# Shaping an antibody Fv against a BlaI/MecI/CopY family regulator

This site asks a binder to satisfy several kinds of chemistry at once. A largely helical surface presents methionine, threonine and aromatic side chains, flanked by aspartates in one region and by arginines and a lysine in another. An antibody must cover the nonpolar surface without leaving charges or hydroxyl groups buried and unpaired.

The target is a BlaI/MecI/CopY family transcriptional regulator from Actinomycetota, or possibly one domain of it: MRGEFTMSRRPLGSLESDVLEVLWQSSEPLTPADVLDRLDSDLAYTTVMTVLGRLWRKGLASRTKAGRAFAYSAAMSEADLSADRMRKALDASSDSLATMSHFLDGLDTAQQRHLRELLEGRSE

The starting Fv is: VH: EVQLVQSGAEVKKPGSSVKVSCKASGGSNKKYLYSWVRQAPGQGLEWMGGIFPEFEFVNYAQKFQGRVTITADESTSTAYMELSSLRSEDTAVYYCARTNNEEADTAFDSWGQGTLVTVSS VL: NFMLTQPHSVSESPGKTVTISCTRSSGSGKKRRFYWYQQRPGSAPTTVIYRGNKRASGVPDRFSGSIDSSSNSASLTISGLKTEDEADYYCQSTERKKIVHVFGGGTKLTVL

Structure prediction before any mutation:
């Protein structure tokens, strides 16, 4: 049964992540030209179109027609996607407790405090 | 390897229209940008416009705006270019060309064999 | 939009090196994408260089491309010229934020 792969999101490439971050920072739908402006990169217009299309097919973006092009919005919050990626990385580890320990070692003091507060709140 | 096969040569009178087809062998066309490029006898290459069916996108060079219509039929993997109000200056070889968007930043990596359109009285 | 200017013709002897220039008319800016095509008589064009300096599959190592951002230009260099290199060469560039392509006027390479 390979349903997990078809029901879970595939890992994002670095460009897909960059584009999705741009969408999260915007309150308005963005066209490929709008995304290019915000990336400040030398990417081709068609490259950004294709990446936005991949995000749309993955359900990570929604789109509407805006003149000649589609305009895209994030369909999933940054927190939801980040939590999904964290869970997948942990599930893929051969030793999830060691992986979790190394993750905790990398947190700064404020992050560790917030995590402790969250865990303590759930014990009730 | 994909092959782009274009329709045969045409002879047209001034004021008429021509529609050239470009069929991609071996797969779906919707993930590709198709462009039309023409070349008059002894002259250079001139981009006319392009279509990206997956994104319902079409654009034309300003010179041809209002005279050219580019469409695609995804069920037959065929792109079309129609040029209206033909003049003798439109006598040229018309090429279709494709960009492989899966490789990003690839230029026109596949070209049709060309279609000669002759406009004469 | 912009124009691309190429020399009309260049010639050189077999075994020598030739460079074909392509200058974009718009003011300088960040990275410009340039592409190079070869067209032999009676044939459709084929891609030689994409992204200014990357060879297309099957293109010999003696073909190379470069970009000079300060002059908003690109160059195609062919070393070790062979008679089969005799062809027309076109540069091409695109608008950054829309799908619009522009070709240079073409350069006829003669190998004498």
């Amino acid at each position: 049964m390979r349903g997990e792969f078809t029901m879970s999101r595939r890992p994002l490439g670095s460009l897909e992540s960059d584009v999705l971050e741009v969408l999260w920072q915007s309150s308005e739908p963005l066209t490929p030209a709008d995304v290019l402006d915000r990336l400040d990169s030398d990417l081709a217009y068609t490259t950004v179109m294709t990446v936005l299309g991949r995000l749309w097919r993955k359900g990570l973006a929604s789109r509407t027609k805006a003149g000649r092009a589609f305009a895209y919005s994030a369909a999933m919050s940054e927190a939801d996607l980040s939590a999904d990626r964290m869970r997948k990385a942990l599930d893929a580890s051969s030793d999830s407790l060691a992986t979790m320990s190394h993750f905790l070692d990398g947190l700064d003091t404020a992050q560790q405090r917030h995590l402790r507060e969250l865990l303590e709140g759930r014990s009730e | 390897e994909v092959q782009l096969v274009q329709s045969g040569a045409e002879v047209k009178k001034p004021g008429s229209s021509v529609k050239v087809s470009c069929k991609a062998s071996g797969g779906s066309n919707k993930k590709y940008l198709y462009s039309w490029v023409r070349q008059a006898p002894g002259q250079g290459l001139e981009w006319m416009g392009g279509i990206f069916p997956e994104f319902e996108f079409v654009n034309y060079a300003q010179k041809f705006q209002g005279r050219v219509t580019i469409t695609a039929d995804e069920s037959t993997s065929t792109a079309y270019m129609e040029l209206s109000s033909l003049r003798s200056e439109d006598t040229a070889v018309y090429y279709c060309a494709r960009t492989n968007n899966e490789e990003a930043d690839t230029a026109f990596d596949s070209w049709g064999q060309g279609t000669l359109v002759t406009v004469s009285s | 939009n912009f124009m691309l200017t190429q020399p009309h013709s260049v010639s050189e002897s077999p075994g020598k090196t030739v460079t074909i220039s392509c200058t974009r008319s718009s003011g300088s800016g960040k990275k410009r994408r340039f592409y190079w095509y070869q067209q032999r008589p009676g044939s459709a064009p084929t891609t030689v260089i994409y992204r200014g300096n990357k060879r297309a599959s099957g293109v010999p190592d003696r073909f190379s491309g470069s970009i000079d951002s300060s002059s908003n230009s690109a160059s195609l260099t062919i070393s070790g010229l062979k008679t089969e290199d005799e062809a027309d060469y076109y540069c091409q560039s695109t608008e950054r934020k829309k799908i619009v392509h522009v070709f240079g006027g073409g350069t006829k390479l003669t190998v004498l």

All structures and effects on binding described here are computed predictions, not laboratory measurements. Antibody residues carry H: or L: for the heavy or light chain, and unprefixed residues belong to the target. Numbering runs sequentially along each chain. Each variant is built on, and compared with, the best design so far, called the incumbent.

## Aspartate in place of H:Glu54, arginine in place of H:Glu56

In CDR-H2, H:Glu54 forms a salt bridge with Arg57, while H:Glu56 makes a backbone hydrogen bond with Lys65 and rests against Phe70. This variant is predicted to leave the binder far less able to bind, so the starting design stays.

No reliable bound structure emerges. Shortening one acid and reversing the other's charge plausibly suits this basic region poorly, but the two effects cannot be separated.

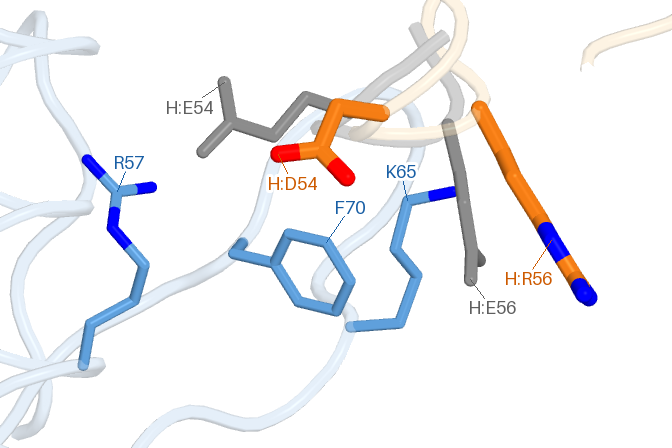
Aspartate and arginine in place of H:Glu54 and H:Glu56, laid onto the earlier pose, with old side chains gray, new ones orange, and target Arg57, Lys65 and Phe70 blue. Throughout, dashed lines are the polar contacts of just the one model drawn; a bond that most other predictions lack is treated as absent in the text.

## Tyrosine in place of H:Phe55

H:Phe55, also in CDR-H2, lies against Met49, Gly53 and Phe70. Introduce tyrosine and what you get is a predicted decline in binding. Phenylalanine stays.

The variant cannot be placed on the target with confidence. One possibility is that the added hydroxyl is costly to bury against a nonpolar patch.

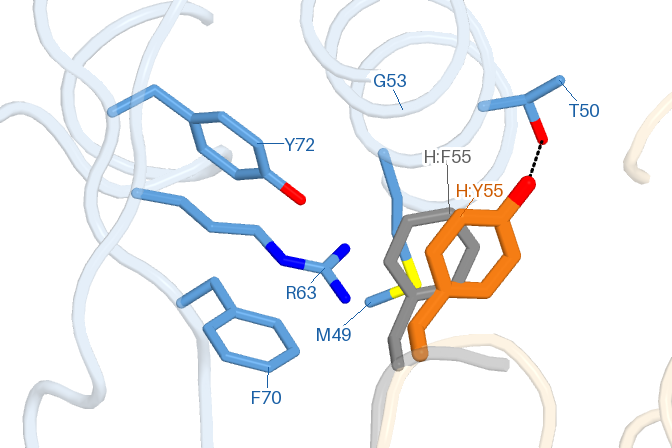
Tyrosine in place of H:Phe55, with target residues including Met49, Gly53 and Phe70.

## Arginine in place of H:Asn101, methionine in place of L:Arg96

H:Asn101 in CDR-H3 grazes Thr50, and L:Arg96 in CDR-L3 brushes Leu36, Asp37, Ser41 and Tyr45. Basically, the pair pushes predicted binding sharply downward, and both are dropped.

With no dependable pose, the cause is unclear. Losing a positive charge near Asp37 might matter, as might added bulk near Thr50.

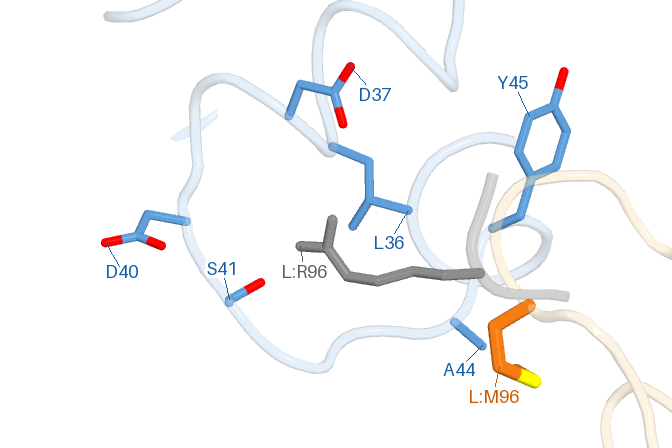
Methionine in place of L:Arg96, with target residues including Leu36, Asp37, Ser41 and Tyr45.

## Aspartate in place of H:Thr106

H:Thr106 in CDR-H3 has no lasting contact with the target. The aspartate variant is expected to leave the binder better able to bind, and it becomes the incumbent.

H:Asp106 sits against Thr46 and hydrogen-bonds to it, while L:Arg33 gains contact with Ala44. Carboxylates pair well with threonine, and the gain probably comes from bringing an idle position onto the helix.

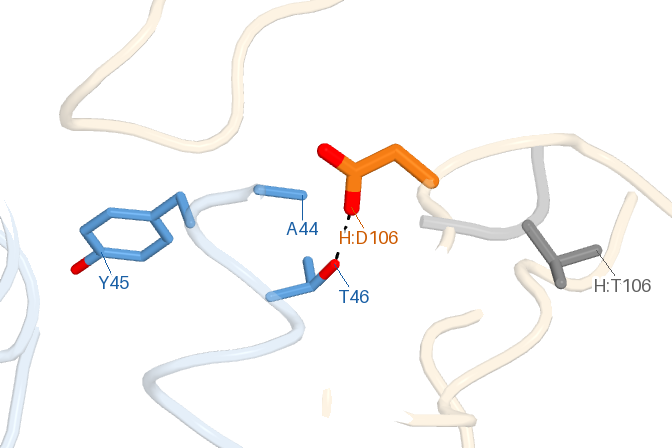
Aspartate in place of H:Thr106 beside Ala44, Tyr45 and Thr46, with the old binder laid onto the new pose.

## Tyrosine in place of L:Lys31

L:Lys31 in CDR-L1 leans on the loop residues Ser41 and Asp42. Introduce tyrosine and you get an improvement in modelled binding, so it is carried forward alongside H:Asp106.

Tyrosine covers Asp40, Ser41 and Asp42 and hydrogen-bonds to Asp40, including its backbone. L:Arg33 also regains a salt bridge with Asp42 seen in the starting design. A broad ring with a hydroxyl donor seems to suit this acidic loop.

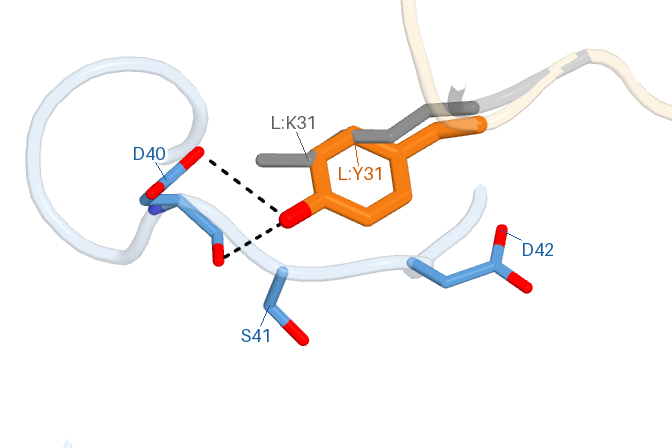
Tyrosine in place of L:Lys31 beside Asp40, Ser41 and Asp42, with the old binder laid onto the new pose.

## Isoleucine in place of H:Glu54

H:Glu54 still pairs with the helical Arg57. Isoleucine pushes computed binding steeply downward, and the incumbent stands.

The new side chain only skims Arg57 and Arg63. H:Phe52 and H:Asn101 pick up contacts with Thr46, but L:Arg33 loses its bridge to Asp42. The likeliest cost is depriving Arg57 of its countercharge.

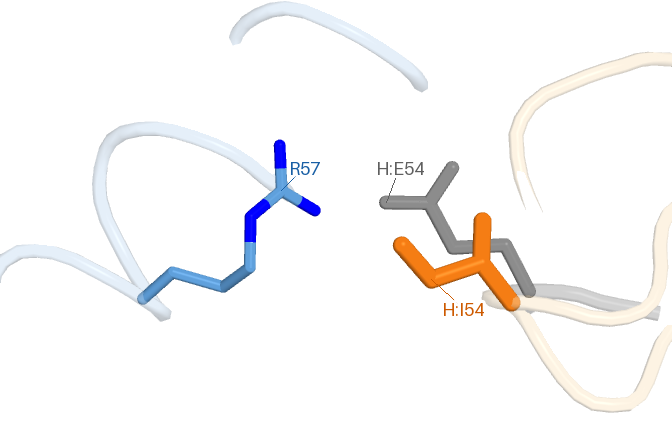
Isoleucine in place of H:Glu54, with Arg57.

## Glutamine in place of H:Phe52

H:Phe52 in CDR-H2 presses against Met49. The glutamine variant is predicted to leave the binder much less able to bind and is set aside.

Glutamine still touches Met49 and hydrogen-bonds to Thr50, but the antibody shifts. Contacts form with Thr46 and Arg54, while H:Phe55 leaves Met49 and H:Glu56 leaves Lys65 and Phe70. The ring apparently holds the loop in register, a role that an extra hydrogen bond does not replace.

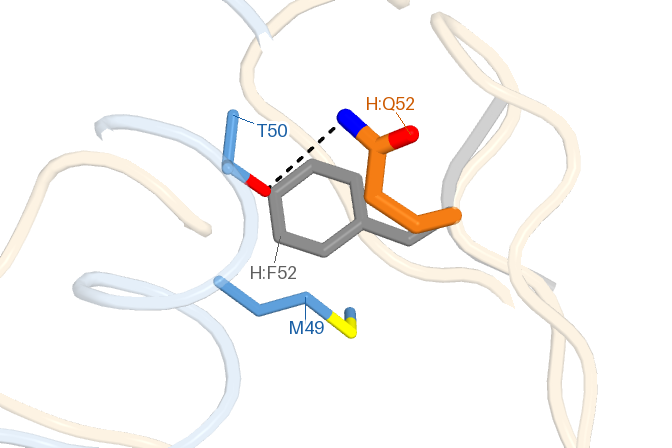
Glutamine in place of H:Phe52 beside Met49 and Thr50, with the old binder laid onto the new pose.

## Histidine in place of H:Asp105

H:Asp105 in CDR-H3 makes only glancing contact with Thr46 and Thr47. Introduce histidine and you get essentially no shift in predicted binding. The incumbent is retained.

Histidine finds no stable partner. H:Asp106 trades its Thr46 hydrogen bond for contact with Ala44, L:Arg33 bonds to the Leu43 backbone, and L:Tyr31 no longer rests on Asp40. These small exchanges may cancel.

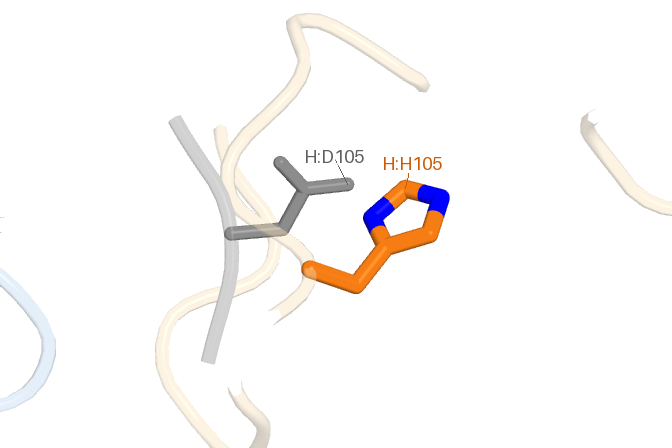
Histidine in place of H:Asp105, with no target residue close enough to draw.

## Valine in place of H:Asn59

H:Asn59 in CDR-H2 hydrogen-bonds to the loop residue Arg68. Basically, valine drives expected binding far downward, so asparagine stays.

Valine's side chain cannot hydrogen-bond and loses steady touch with the target. H:Glu54 switches from Arg57 to Arg54, and H:Glu56 releases Lys65 and Phe70. This suggests that one polar contact helps position several neighbors.

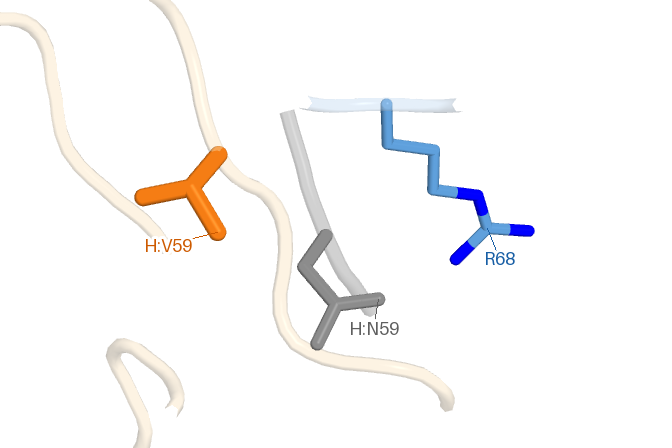
Valine in place of H:Asn59, with Arg68.

## Histidine in place of H:Ala104, leucine in place of L:Arg33

In the incumbent, H:Ala104 in CDR-H3 has no persistent contact. L:Arg33 in CDR-L1 engages both the charge and the backbone of Asp42 and touches Ala44. The variant is expected to leave the binder about as able to bind as before, and it is not adopted.

Neither new residue holds the target, but neighboring L:Arg32 takes over the Asp42 salt bridge. That spare arginine may cushion the loss.

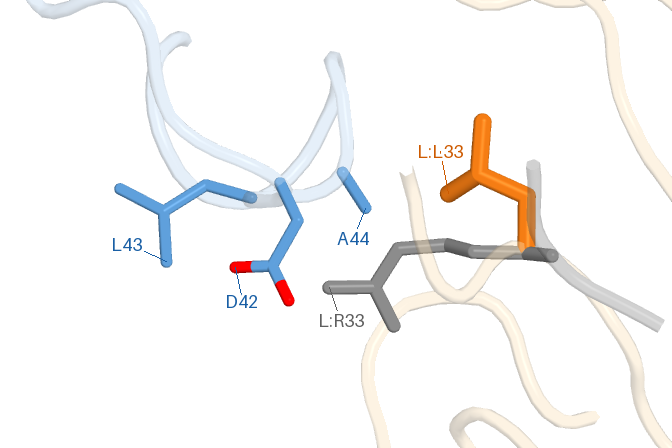
Leucine in place of L:Arg33, with Asp42, Leu43 and Ala44.

## Tryptophan in place of H:Glu54

This substitution again replaces the salt-bridge partner of Arg57. Introduce tryptophan and you get a large decline in predicted binding. Glutamate stays.

The indole lies against Gly53 and Arg57, and H:Asp106 reaches Ala44, but H:Phe57 comes off Met49. As with isoleucine, nonpolar surface seems a poor exchange for a charge pair.

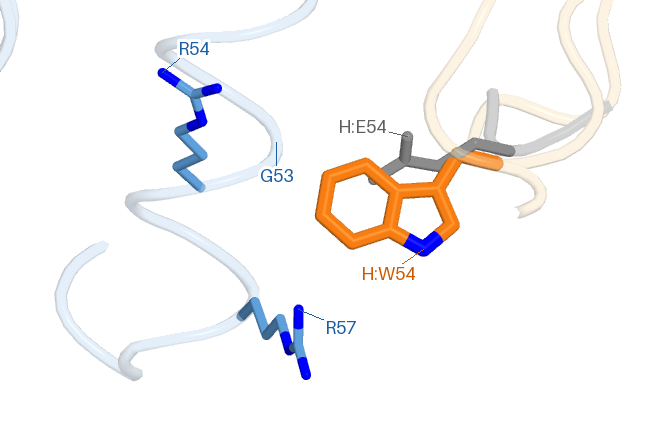
Tryptophan in place of H:Glu54, with Gly53, Arg54 and Arg57.

## Tyrosine in place of H:Phe55, glutamine in place of H:Phe57

H:Phe55 now covers Met49, Thr50 and Gly53, while its CDR-H2 neighbor H:Phe57 spans Met49 and Arg68. Together, the substitutions push modelled binding strongly downward, and neither is kept.

Tyrosine loses Thr50, and glutamine retains only Arg68. Thinner nonpolar cover over Met49 is a plausible cause, although tyrosine alone is already unfavorable in the starting design.

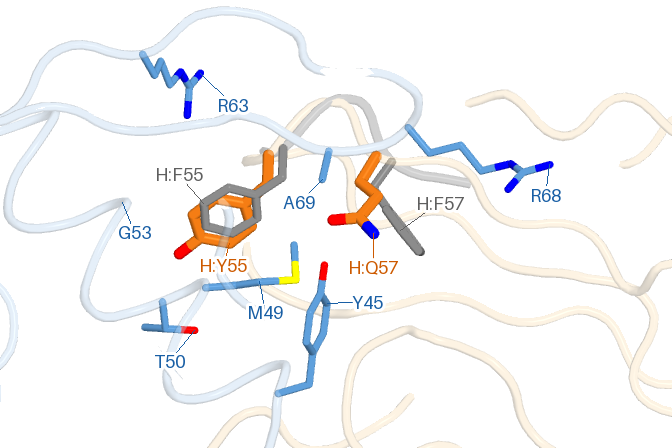
Tyrosine and glutamine in place of H:Phe55 and H:Phe57, with target residues including Met49, Thr50, Gly53 and Arg68.

## Tyrosine in place of both H:Phe55 and L:Arg33

H:Phe55 contacts Met49, Thr50 and Gly53, and L:Arg33 holds Asp42 and Ala44. This variant is predicted to leave the binder far less able to bind, so the incumbent remains.

H:Tyr55 again misses Thr50. L:Tyr33 keeps only the hydrogen bond to the Asp42 backbone, and no replacement salt bridge appears. An unwelcome hydroxyl and an uncompensated loss of charge may both contribute.

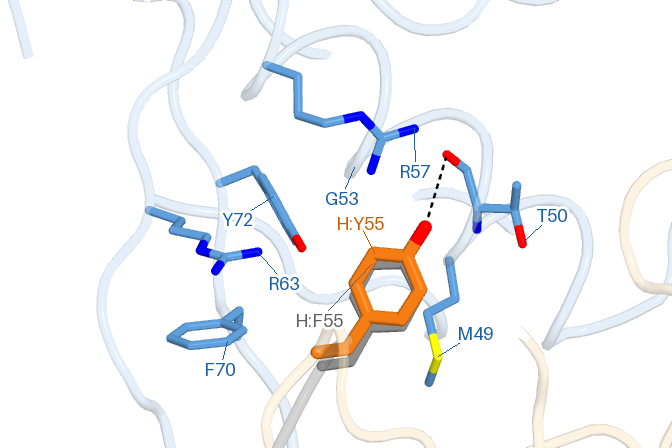
Tyrosine in place of H:Phe55, with target residues including Met49, Thr50 and Gly53.

## Aspartate in place of H:Ala104, glutamate in place of L:Lys98

H:Ala104 lacks a steady partner, and L:Lys98 in CDR-L3 just grazes Tyr45. Introduce both acids and you get an improvement in predicted binding, making this variant the incumbent.

H:Asp104 nestles against Leu43 and Thr47 and hydrogen-bonds to Thr47 and the Ala44 backbone. L:Glu98 remains marginal, and L:Tyr31 loses its packing against Asp40 and Ser41. The contacts point toward the aspartate, but neither substitution is tested alone, so the credit stays with the pair.

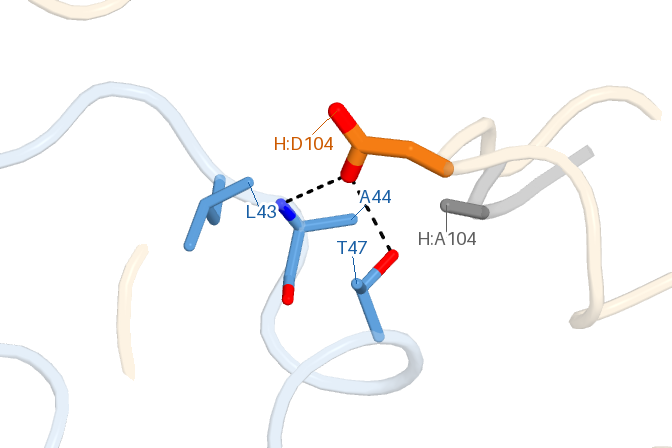
Aspartate in place of H:Ala104, with Leu43, Ala44 and Thr47.

## The resulting design

The best design overall carries H:Asp104, H:Asp106, L:Tyr31 and L:Glu98. It is predicted to bind far better than the starting Fv, with moderate confidence in the modelled interface.

Its sequence is: VH: EVQLVQSGAEVKKPGSSVKVSCKASGGSNKKYLYSWVRQAPGQGLEWMGGIFPEFEFVNYAQKFQGRVTITADESTSTAYMELSSLRSEDTAVYYCARTNNEEDDDAFDSWGQGTLVTVSS VL: NFMLTQPHSVSESPGKTVTISCTRSSGSGKYRRFYWYQQRPGSAPTTVIYRGNKRASGVPDRFSGSIDSSSNSASLTISGLKTEDEADYYCQSTERKEIVHVFGGGTKLTVL

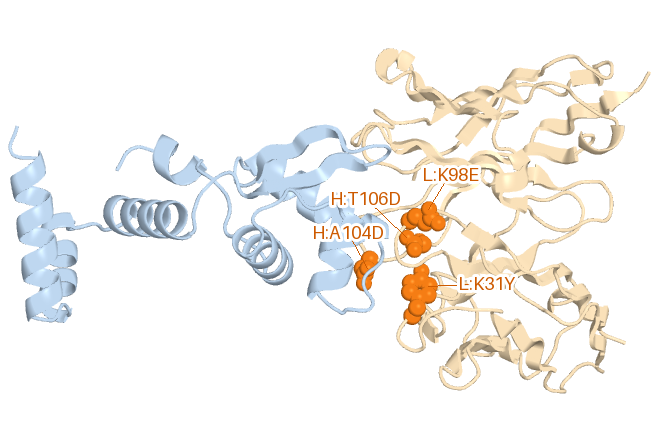
The whole final complex, with the target pale blue, the binder pale orange, and side chains that differ from the start as orange spheres.

## What this target wants from a binder

The predictions favor an aromatic CDR-H2 core, with H:Phe52, H:Phe55 and H:Phe57 gathered around Met49. Polar partners frame it: H:Glu54 for Arg57, H:Asn59 for Arg68, and H:Glu56 beside Lys65 and Phe70. In CDR-H3, the favored design places short acids, H:Asp104 and H:Asp106, where Thr46, Thr47 and the Ala44 backbone can donate hydrogen bonds.

On the light chain, that design meets Asp37 with the positive charges of L:Arg96 and L:Lys97, and covers Tyr45, Thr46 and Met49 with nonpolar L:Ile99. The predictions also favor a basic residue near Asp42, and L:Tyr31 over the original lysine, although the tyrosine's contacts fade in the final complex.

They argue against giving up the charge of H:Glu54, removing the amide of H:Asn59, or making the phenylalanine core more polar. New contacts that come with a displaced CDR-H2 do not, in these models, repay what is lost.